The target is dynein light chain from Benincaseae.

Target sequence: MNLESRRTTNHPPPSIVKTESTDDRKPSSPSPLSKKIVIKSADMFTDMQKEAIDAAIAAFEKHSVEKDIAEQIKKEFDKNHGPTWHCIVGRNFGSYVTHETNHFVYFYLDQKAILLFKSG

Starting nanobody, numbered sequentially like the target: EVQLVESGGGLVQPGGSLRLSCAASGGSITSFRTGWFRQAPGKEREFVAAIRVFWEDTAYADSVKGRFTISADNSKNTAYLQMNSLKPEDTAVYYCAKIRFRKVEDWGQGTLVTVSS

Predicted complex (target, then binder):
């Protein structure tokens, strides 16, 4: 078994990302068809970032309670990308977390902040 | 559960045009990628085109680039495949698909397109 190639290329140490949200930030993606998205911070491949935002859109269409929205997003990512993901949904919050490299995104969907990361 | 219903298939001459529709219900087409696949007799099902409406991006198989155009109308929750310059090798059953996380989660029942003189 060749463990060295995984350690040297794909498994850097977890990083700590501080996040902050404000009401004065406007979406940078003014699609006339959908919600406004502002990505505040990401350590994640672009296609996975799109998956996260799509998952958030779907969850907000189905649920109104932020806990249920976060639960759906987390569970979908656990199922499709392996455990363990964590998701926080709210209007304004500070955060400080440790995450696996390439597995962190913090974005706004309209006025809601979504933090999604893998740690564990 | 998203249900997908294809329509618009039929018989068309080589060089002709046809527009396929995929009406979705039970979920919004803005929250997933909508794809078209096709299966010719005796062949494996192959990718044709996909649209990610929210991201305004599209993808096409090389064999259809420049001839086929995928689009969507969010008000009707419907995706479309405009097929121009049709060839006999485009003859197949065309399936609409809901794609999430690079996997097909739901398939339509298919609509037959026959290109024959």
């Amino acid at each position: 078994m060749n463990l060295e190639s995984r350690r040297t290329t794909n498994h850097p140490p977890p990083s700590i990302v501080k996040t902050e949200s404000t009401d004065d930030r406007k979406p940078s993606s003014p699609s006339p068809l959908s919600k406004k998205i502002v990505i505040k911070s990401a350590d994640m491949f672009t296609d996975m970032q799109k998956e996260a935002i799509d998952a958030a859109i779907a969850a907000f269409e189905k649920h109104s309670v932020e806990k249920d929205i976060a639960e759906q997003i987390k569970k979908e990512f656990d199922k499709n990308h392996g455990p363990t993901w964590h998701c926080i949904v709210g209007r304004n919050f500070g955060s400080y977390v440790t995450h696996e490299t390439n597995h962190f995104v913090y974005f706004y969907l309209d006025q809601k902040a979504i933090l999604l990361f893998k740690s564990g | 559960e998203v249900q997908l219903v294809e329509s618009g298939g039929g018989l068309v001459q080589p060089g002709g045009s046809l527009r396929l529709s995929c009406a979705a219900s039970g979920g919004s087409i803005t929250s997933f990628r909508t794809g078209w696949f096709r299966q010719a007799p005796g062949k494996e099902r192959e990718f044709v085109a996909a649209i990610r409406v929210f991201w305004e991006d599209t993808a096409y198989a090389d064999s259809v680039k420049g001839r086929f155009t995928i689009s969507a109308d969010n008000s009707k929750n419907t995706a479309y495949l405009q097929m121009n310059s049709l060839k006999p090798e485009d003859t197949a059953v065309y399936y609409c698909a809901k794609i999430r996380f690079r996997k097909v989660e739901d398939w339509g029942q298919g609509t037959l397109v026959t290109v024959s003189s």

All the effects described here were calculated from the interfaces of predicted structures, and none was measured.

The first design changed the nanobody's W to Q at position 55 and F to L at position 101, and computed binding fell sharply. In the starting template, W55 in CDR2 had rested against the target's K50 and I53 and hydrogen-bonded to its D54. F101 in CDR3 had nestled among the target's E51, E76, F77, N80 and H81. With both aromatic rings gone, the binder could not be placed reliably. Lost packing surface was a likely cause, though the two substitutions could not be judged separately.

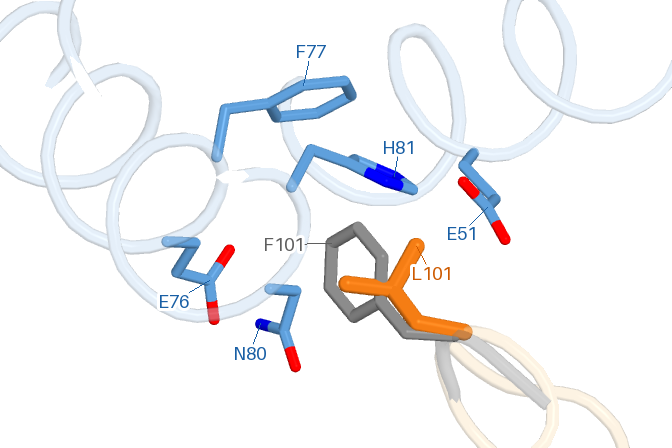
F to L at position 101, laid onto the earlier pose near target E51, E76, F77, N80 and H81, with the old side chain gray, the new one orange and target residues blue. Here and below, any dashes link polar atoms that lie close in one sampled model; the description keeps to bonds found in a majority of the models.

Changing R to D at position 52 in CDR2 was strongly disfavored by the calculation. The arginine had formed salt bridges with the target's D47 and D54, while lying against its similarly charged K50. The variant had no trustworthy pose, but an aspartate would presumably have been repelled by the same acidic residues that held the arginine.

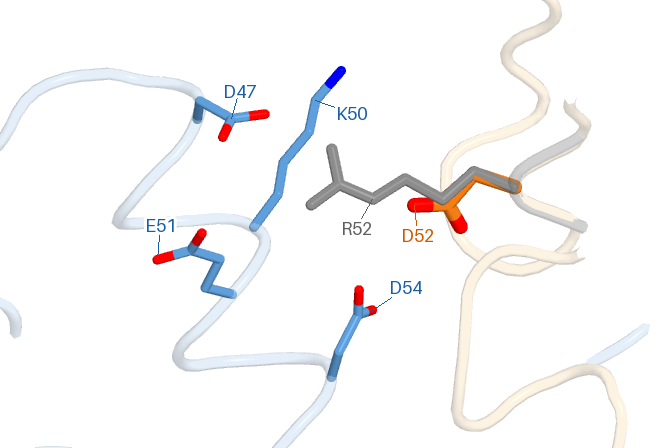
R to D at position 52, overlaid on the earlier pose with target D47, K50, E51 and D54.

With F to Y at position 54 in CDR2 and R to K at position 100 in CDR3, the modelled interaction got weaker. Both substitutions were conservative. The tyrosine kept the phenylalanine's contact with target I37 and I57 and added a hydrogen bond to the backbone of K35, while the lysine kept the salt bridge to target E76. However, the pose moved, and binder K103 lost its hydrogen bond to target N80. Preserving the local contacts had not preserved the whole fit.

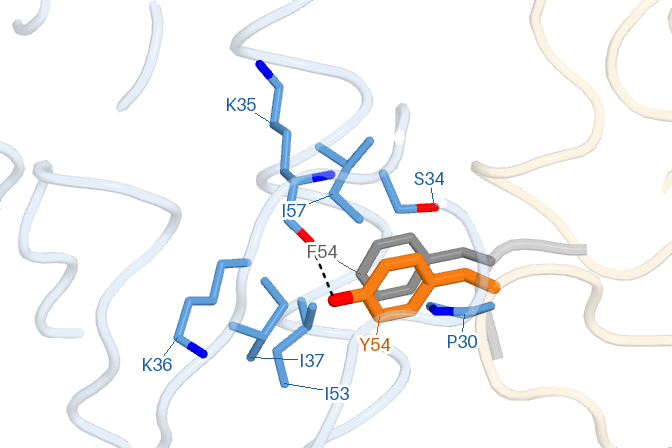
F to Y at position 54, with target K35, I37, I53 and I57.

Next came R to E at position 33 in CDR1 and D to I at position 57 in CDR2, which sent computed binding far down. Binder R33 had paired with target D47, and binder D57 with target K50. One substitution reversed a charge and the other removed one, and no dependable pose emerged. Either could have been responsible.

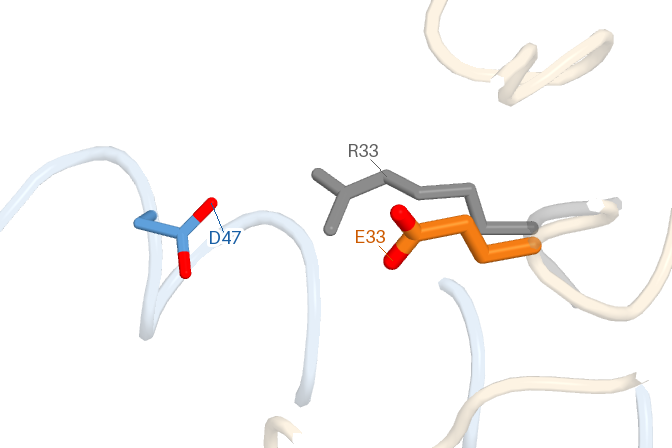
R to E at position 33, superimposed on the earlier pose beside target D47.

The calculation disfavored S to Y at position 31 in CDR1 combined with R to I at position 100. The binder's small serine had sat against target A58. In a different pose, the tyrosine lay along target S34, K35 and I57 and hydrogen-bonded to the K35 backbone. The isoleucine touched A58 but could not replace the arginine's salt bridge to E76. The new contacts apparently did not make up for the original arrangement.

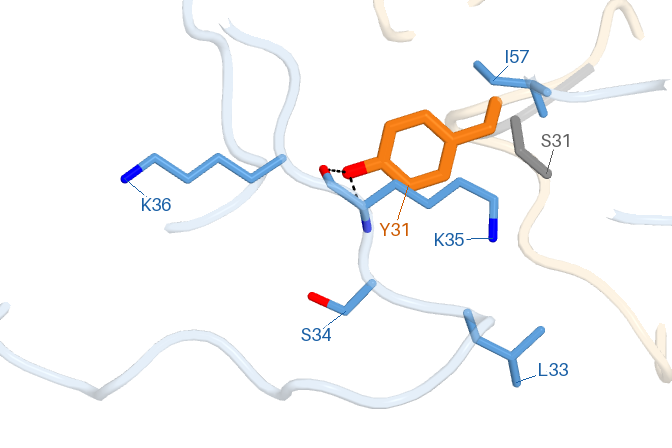
S to Y at position 31, with the old binder laid onto the new pose near target S34, K35 and I57.

Swapping E to L at position 56 in CDR2 left computed binding essentially level. The glutamate had no consistent partner, and the leucine only grazed target H11 in a shifted pose. This position seemed to contribute little with either side chain, and the starting sequence remained the template.

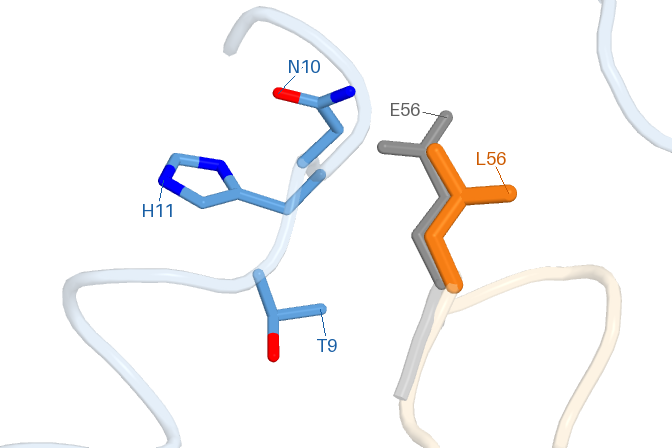
E to L at position 56, with the old binder laid onto the new pose near target T9, N10 and H11.

The modelled interaction got stronger with T to L at position 30 in CDR1. The threonine had only brushed target L33 and E61, whereas the leucine settled against L33. As the pose adjusted, binder S31 also gained contact with target I57. A longer, nonpolar side chain probably suited the neighboring target leucine better. This design became the template.

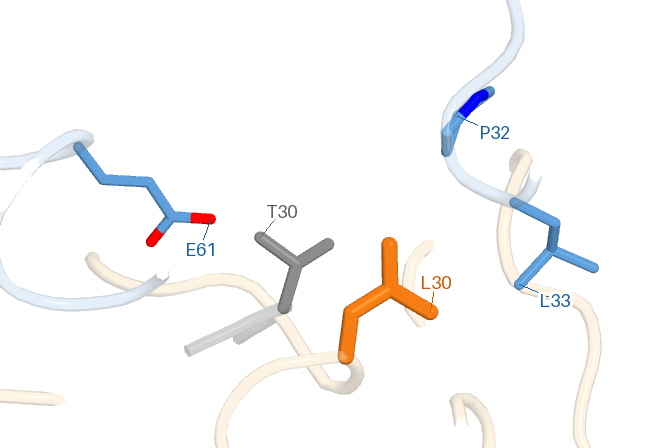
T to L at position 30, with target P32, L33 and E61.

Changing W to V at position 55 made the modelled interaction much weaker, leaving no reliable pose. Valine is hydrophobic, but it lacks both the broad ring that had covered target K50 and I53 and the ring NH that could bond to D54. Since this substitution came alone, it showed that the prediction depended heavily on the tryptophan.

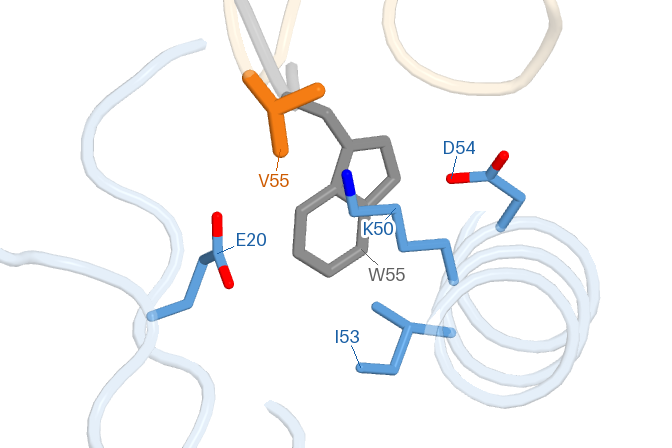
W to V at position 55, laid onto the earlier pose with target K50, I53 and D54.

L to Y at position 30 made little difference to computed binding. The tyrosine extended the contact from target L33 to P32 and K35, and hydrogen-bonded to the K35 backbone. The pose shifted, giving binder S31 a hydrogen bond to target E61 but costing binder R52 its salt bridge to D47. Gains and losses may have cancelled, and the template kept its leucine.

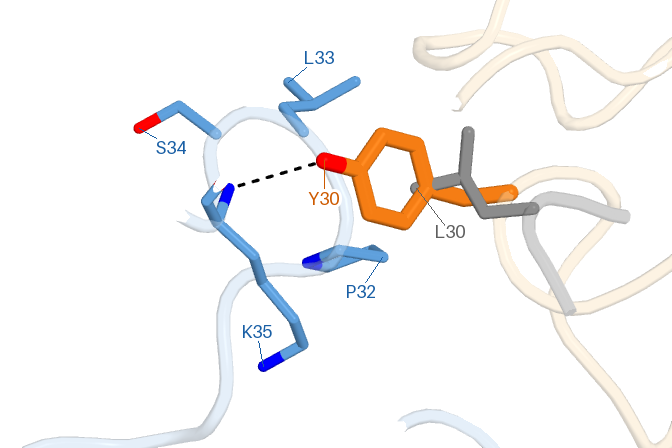
L to Y at position 30, with target P32, L33, S34 and K35.

At the same position, L to R lowered computed binding. The arginine formed a salt bridge with target E61 in place of the leucine's contact with L33. An exposed ion pair has to compete with water, which may explain why it was worth less here than nonpolar packing.

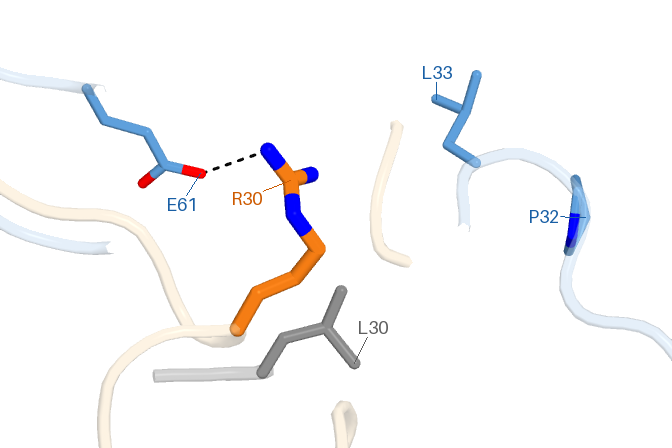
L to R at position 30, with target P32, L33 and E61.

Pairing D to E at position 57 with R to G at position 100 weakened the modelled interaction. The glutamate maintained the salt bridge to target K50, but the glycine lost the one to E76 and found no stable replacement. In the shifted pose, binder F101 came away from target E76 and F77, and binder R102 lost its pairing with D47. These losses clustered in CDR3, suggesting that the flexible glycine had loosened the loop.

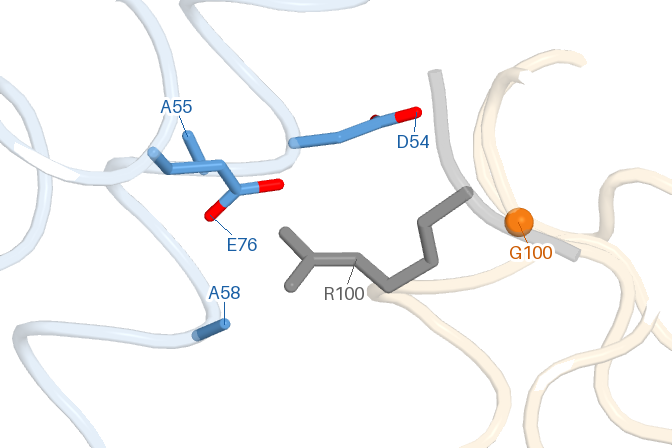
R to G at position 100, with target D54, A55, A58 and E76.

On its own, R to P at position 100 was also disfavored by the calculation. The proline lay against target E51 and N80, and the pose rearranged. Binder K98 took over the salt bridge to E76, R102 reached target K79, and R52 hydrogen-bonded to the D47 backbone while moving away from the charge of K50. Meanwhile, binder S31 lost target I57 and F101 lost target E51. A substitute salt bridge was evidently not enough, perhaps because the arginine also helped position its neighbors.

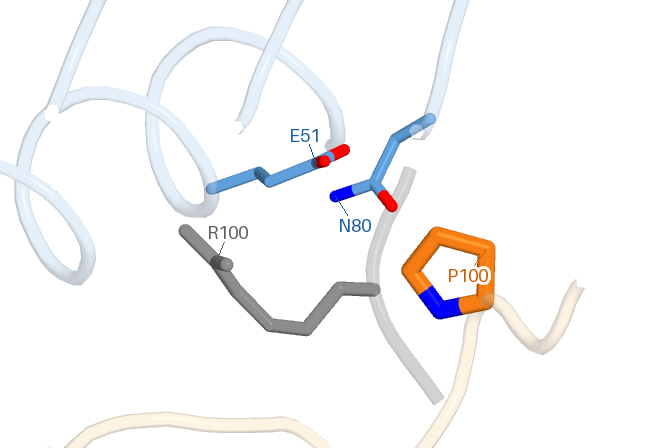
R to P at position 100, with the old binder laid onto the new pose near target E51 and N80.

Computed binding hardly moved with L to I at position 30 and S to A at position 31. The isoleucine traded target L33 for P32, K35 and I57, and the alanine touched I57 and A58 just as the serine had. Binder R102 lost its salt bridge to target D47. The serine's hydroxyl appeared dispensable in this combination, but the template stayed unchanged.

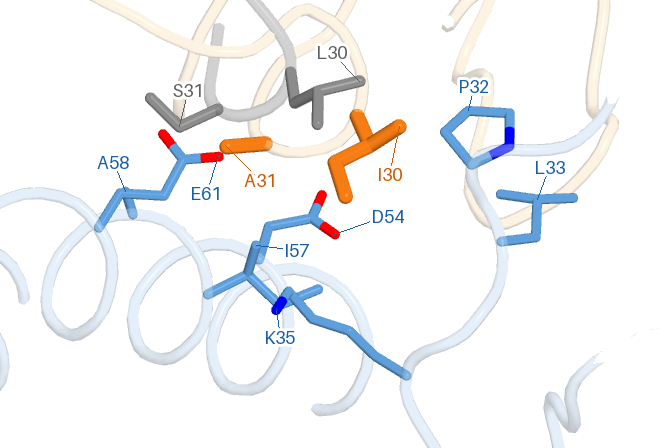
L to I at position 30 and S to A at position 31, with target P32, L33, K35, I57 and A58.

The calculation favored F to L at position 54. The phenylalanine had touched target I37 and I57, while the leucine kept only I37 in this model. Binder R52 also no longer sat close to the positive charge of target K50. Reduced repulsion or an easier fit for the smaller side chain may have helped, though the contacts did not settle the matter. The leucine was carried forward into the template.

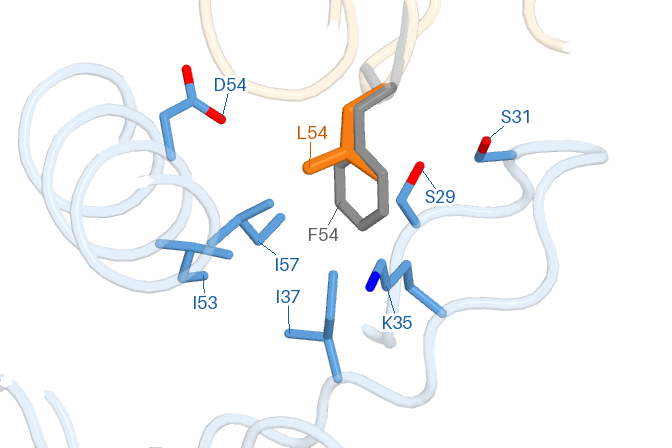
F to L at position 54, with target I37, I53, D54 and I57.

D to Y at position 57 together with R to S at position 100 caused a steep drop in computed binding. The original side chains had formed salt bridges with target K50 and E76, respectively, and neither replacement carried a charge. The binder could not be positioned with any certainty, possibly because CDR2 and CDR3 had each lost an anchor.

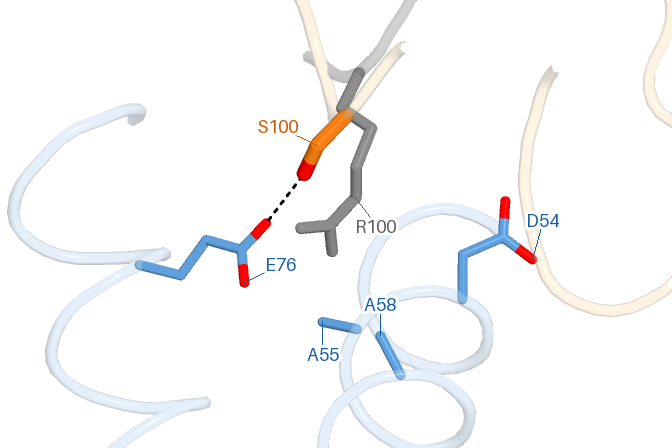
R to S at position 100, with target D54, A55, A58 and E76.

Computed binding went up with D to E at position 57 and E to Q at position 105 in CDR3. The longer acid still paired with target K50, and binder R100 gained contact with target A55. Position 105 had no lasting contact before or after. Extra reach at 57 could have helped, as could removing a negative charge from a binder facing an acidic surface, but neither substitution was tried alone. Both entered the template.

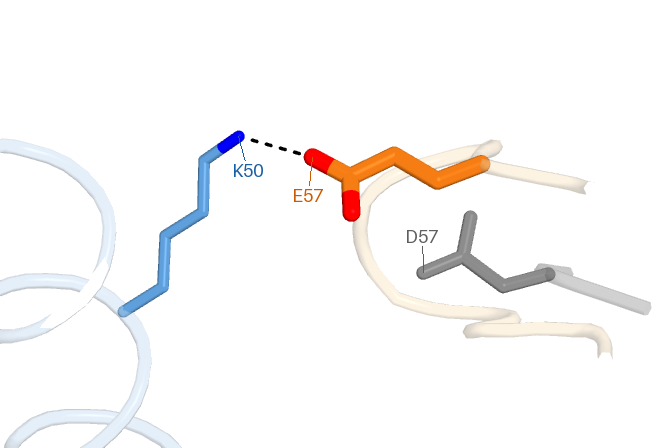
D to E at position 57, with target K50.

With V to L at position 53 in CDR2 and R to G at position 100, the modelled interaction became far weaker. Neither residue at 53 engaged the target consistently, while the glycine gave up the arginine's contacts with target A55 and E76. The pose moved, and binder S31, L54 and F101 lost target I57, I37 and E51, respectively. Binder Q105 gained a hydrogen bond to N80. The pattern fitted the earlier losses at position 100, although L53 may have contributed.

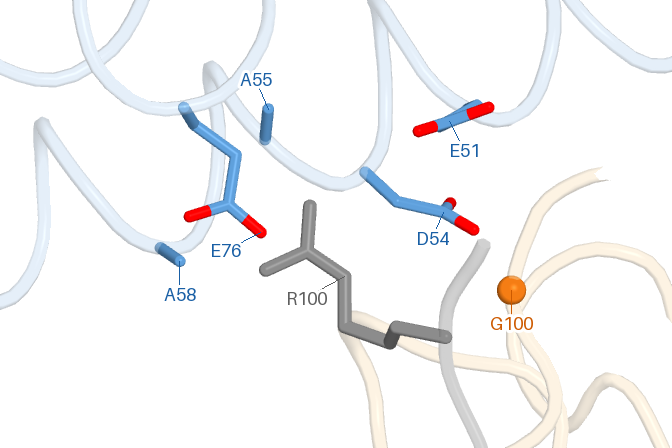
R to G at position 100, with target E51, D54, A55, A58 and E76.

Changing S to N at position 28 in CDR1 left the modelled interaction about as strong as before. The serine had hydrogen-bonded to target E61 through the backbone. The asparagine also bonded to E61 and leaned against it in a shifted pose, with no clear benefit, so the serine stayed.

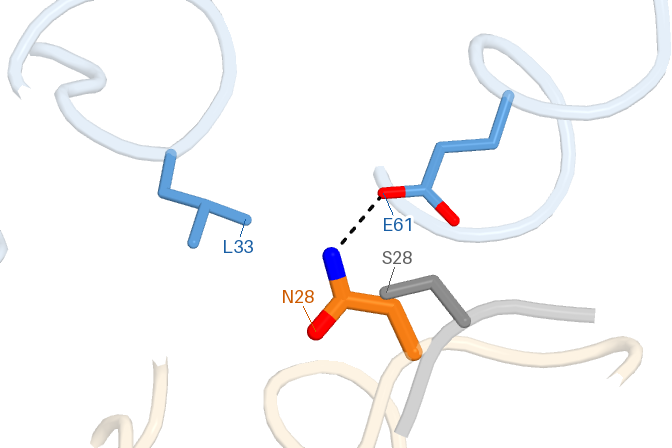
S to N at position 28, with target L33 and E61.

The best design overall carried T to L at position 30, F to L at position 54, D to E at position 57 and E to Q at position 105. Its computed binding was far above that of the start, and its interface was predicted with confidence.

Final sequence: EVQLVESGGGLVQPGGSLRLSCAASGGSILSFRTGWFRQAPGKEREFVAAIRVLWEETAYADSVKGRFTISADNSKNTAYLQMNSLKPEDTAVYYCAKIRFRKVQDWGQGTLVTVSS

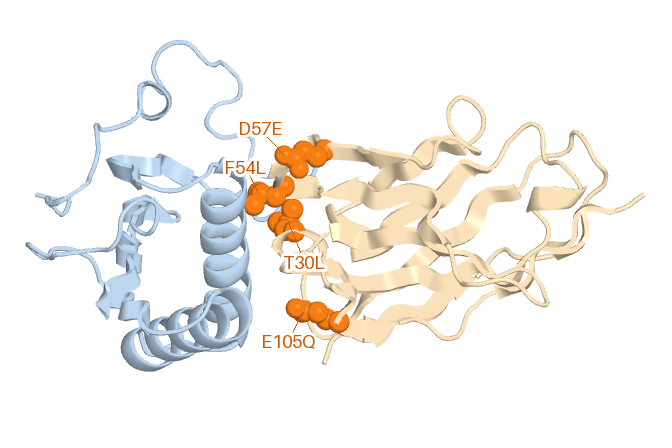
The final complex, with the target pale blue, the binder pale orange and side chains that differ from the start shown as orange spheres.

Against this target, the predictions favored matched charges around well-seated aromatic rings. Binder R33 and R52 served target D47, with R52 also reaching D54. An acid at binder position 57 met target K50, and R100 lay on target A55 while pairing with E76. W55 covered target K50 and I53 and bonded to D54, while F101 filled the site lined by E51, E76, F77, N80 and H81, though it was never changed alone.

Around that core, the calculation preferred leucine at binder position 54, which touched both target I37 and I57 in the final model. A small residue at 31 fitted against target I57 and A58, and serine or asparagine at 28 could bond to E61. Position 30 did well with a sizeable uncharged side chain, although L30 was not among the final model's main contacts.

The predictions argued against shrinking W55, reversing the charge at 52 or putting arginine at 30. Every design that replaced R100 or removed the acid at 57 also lost computed binding, mostly with another substitution alongside. New hydrogen bonds and salt bridges brought no predicted gain when they came at the expense of established contacts.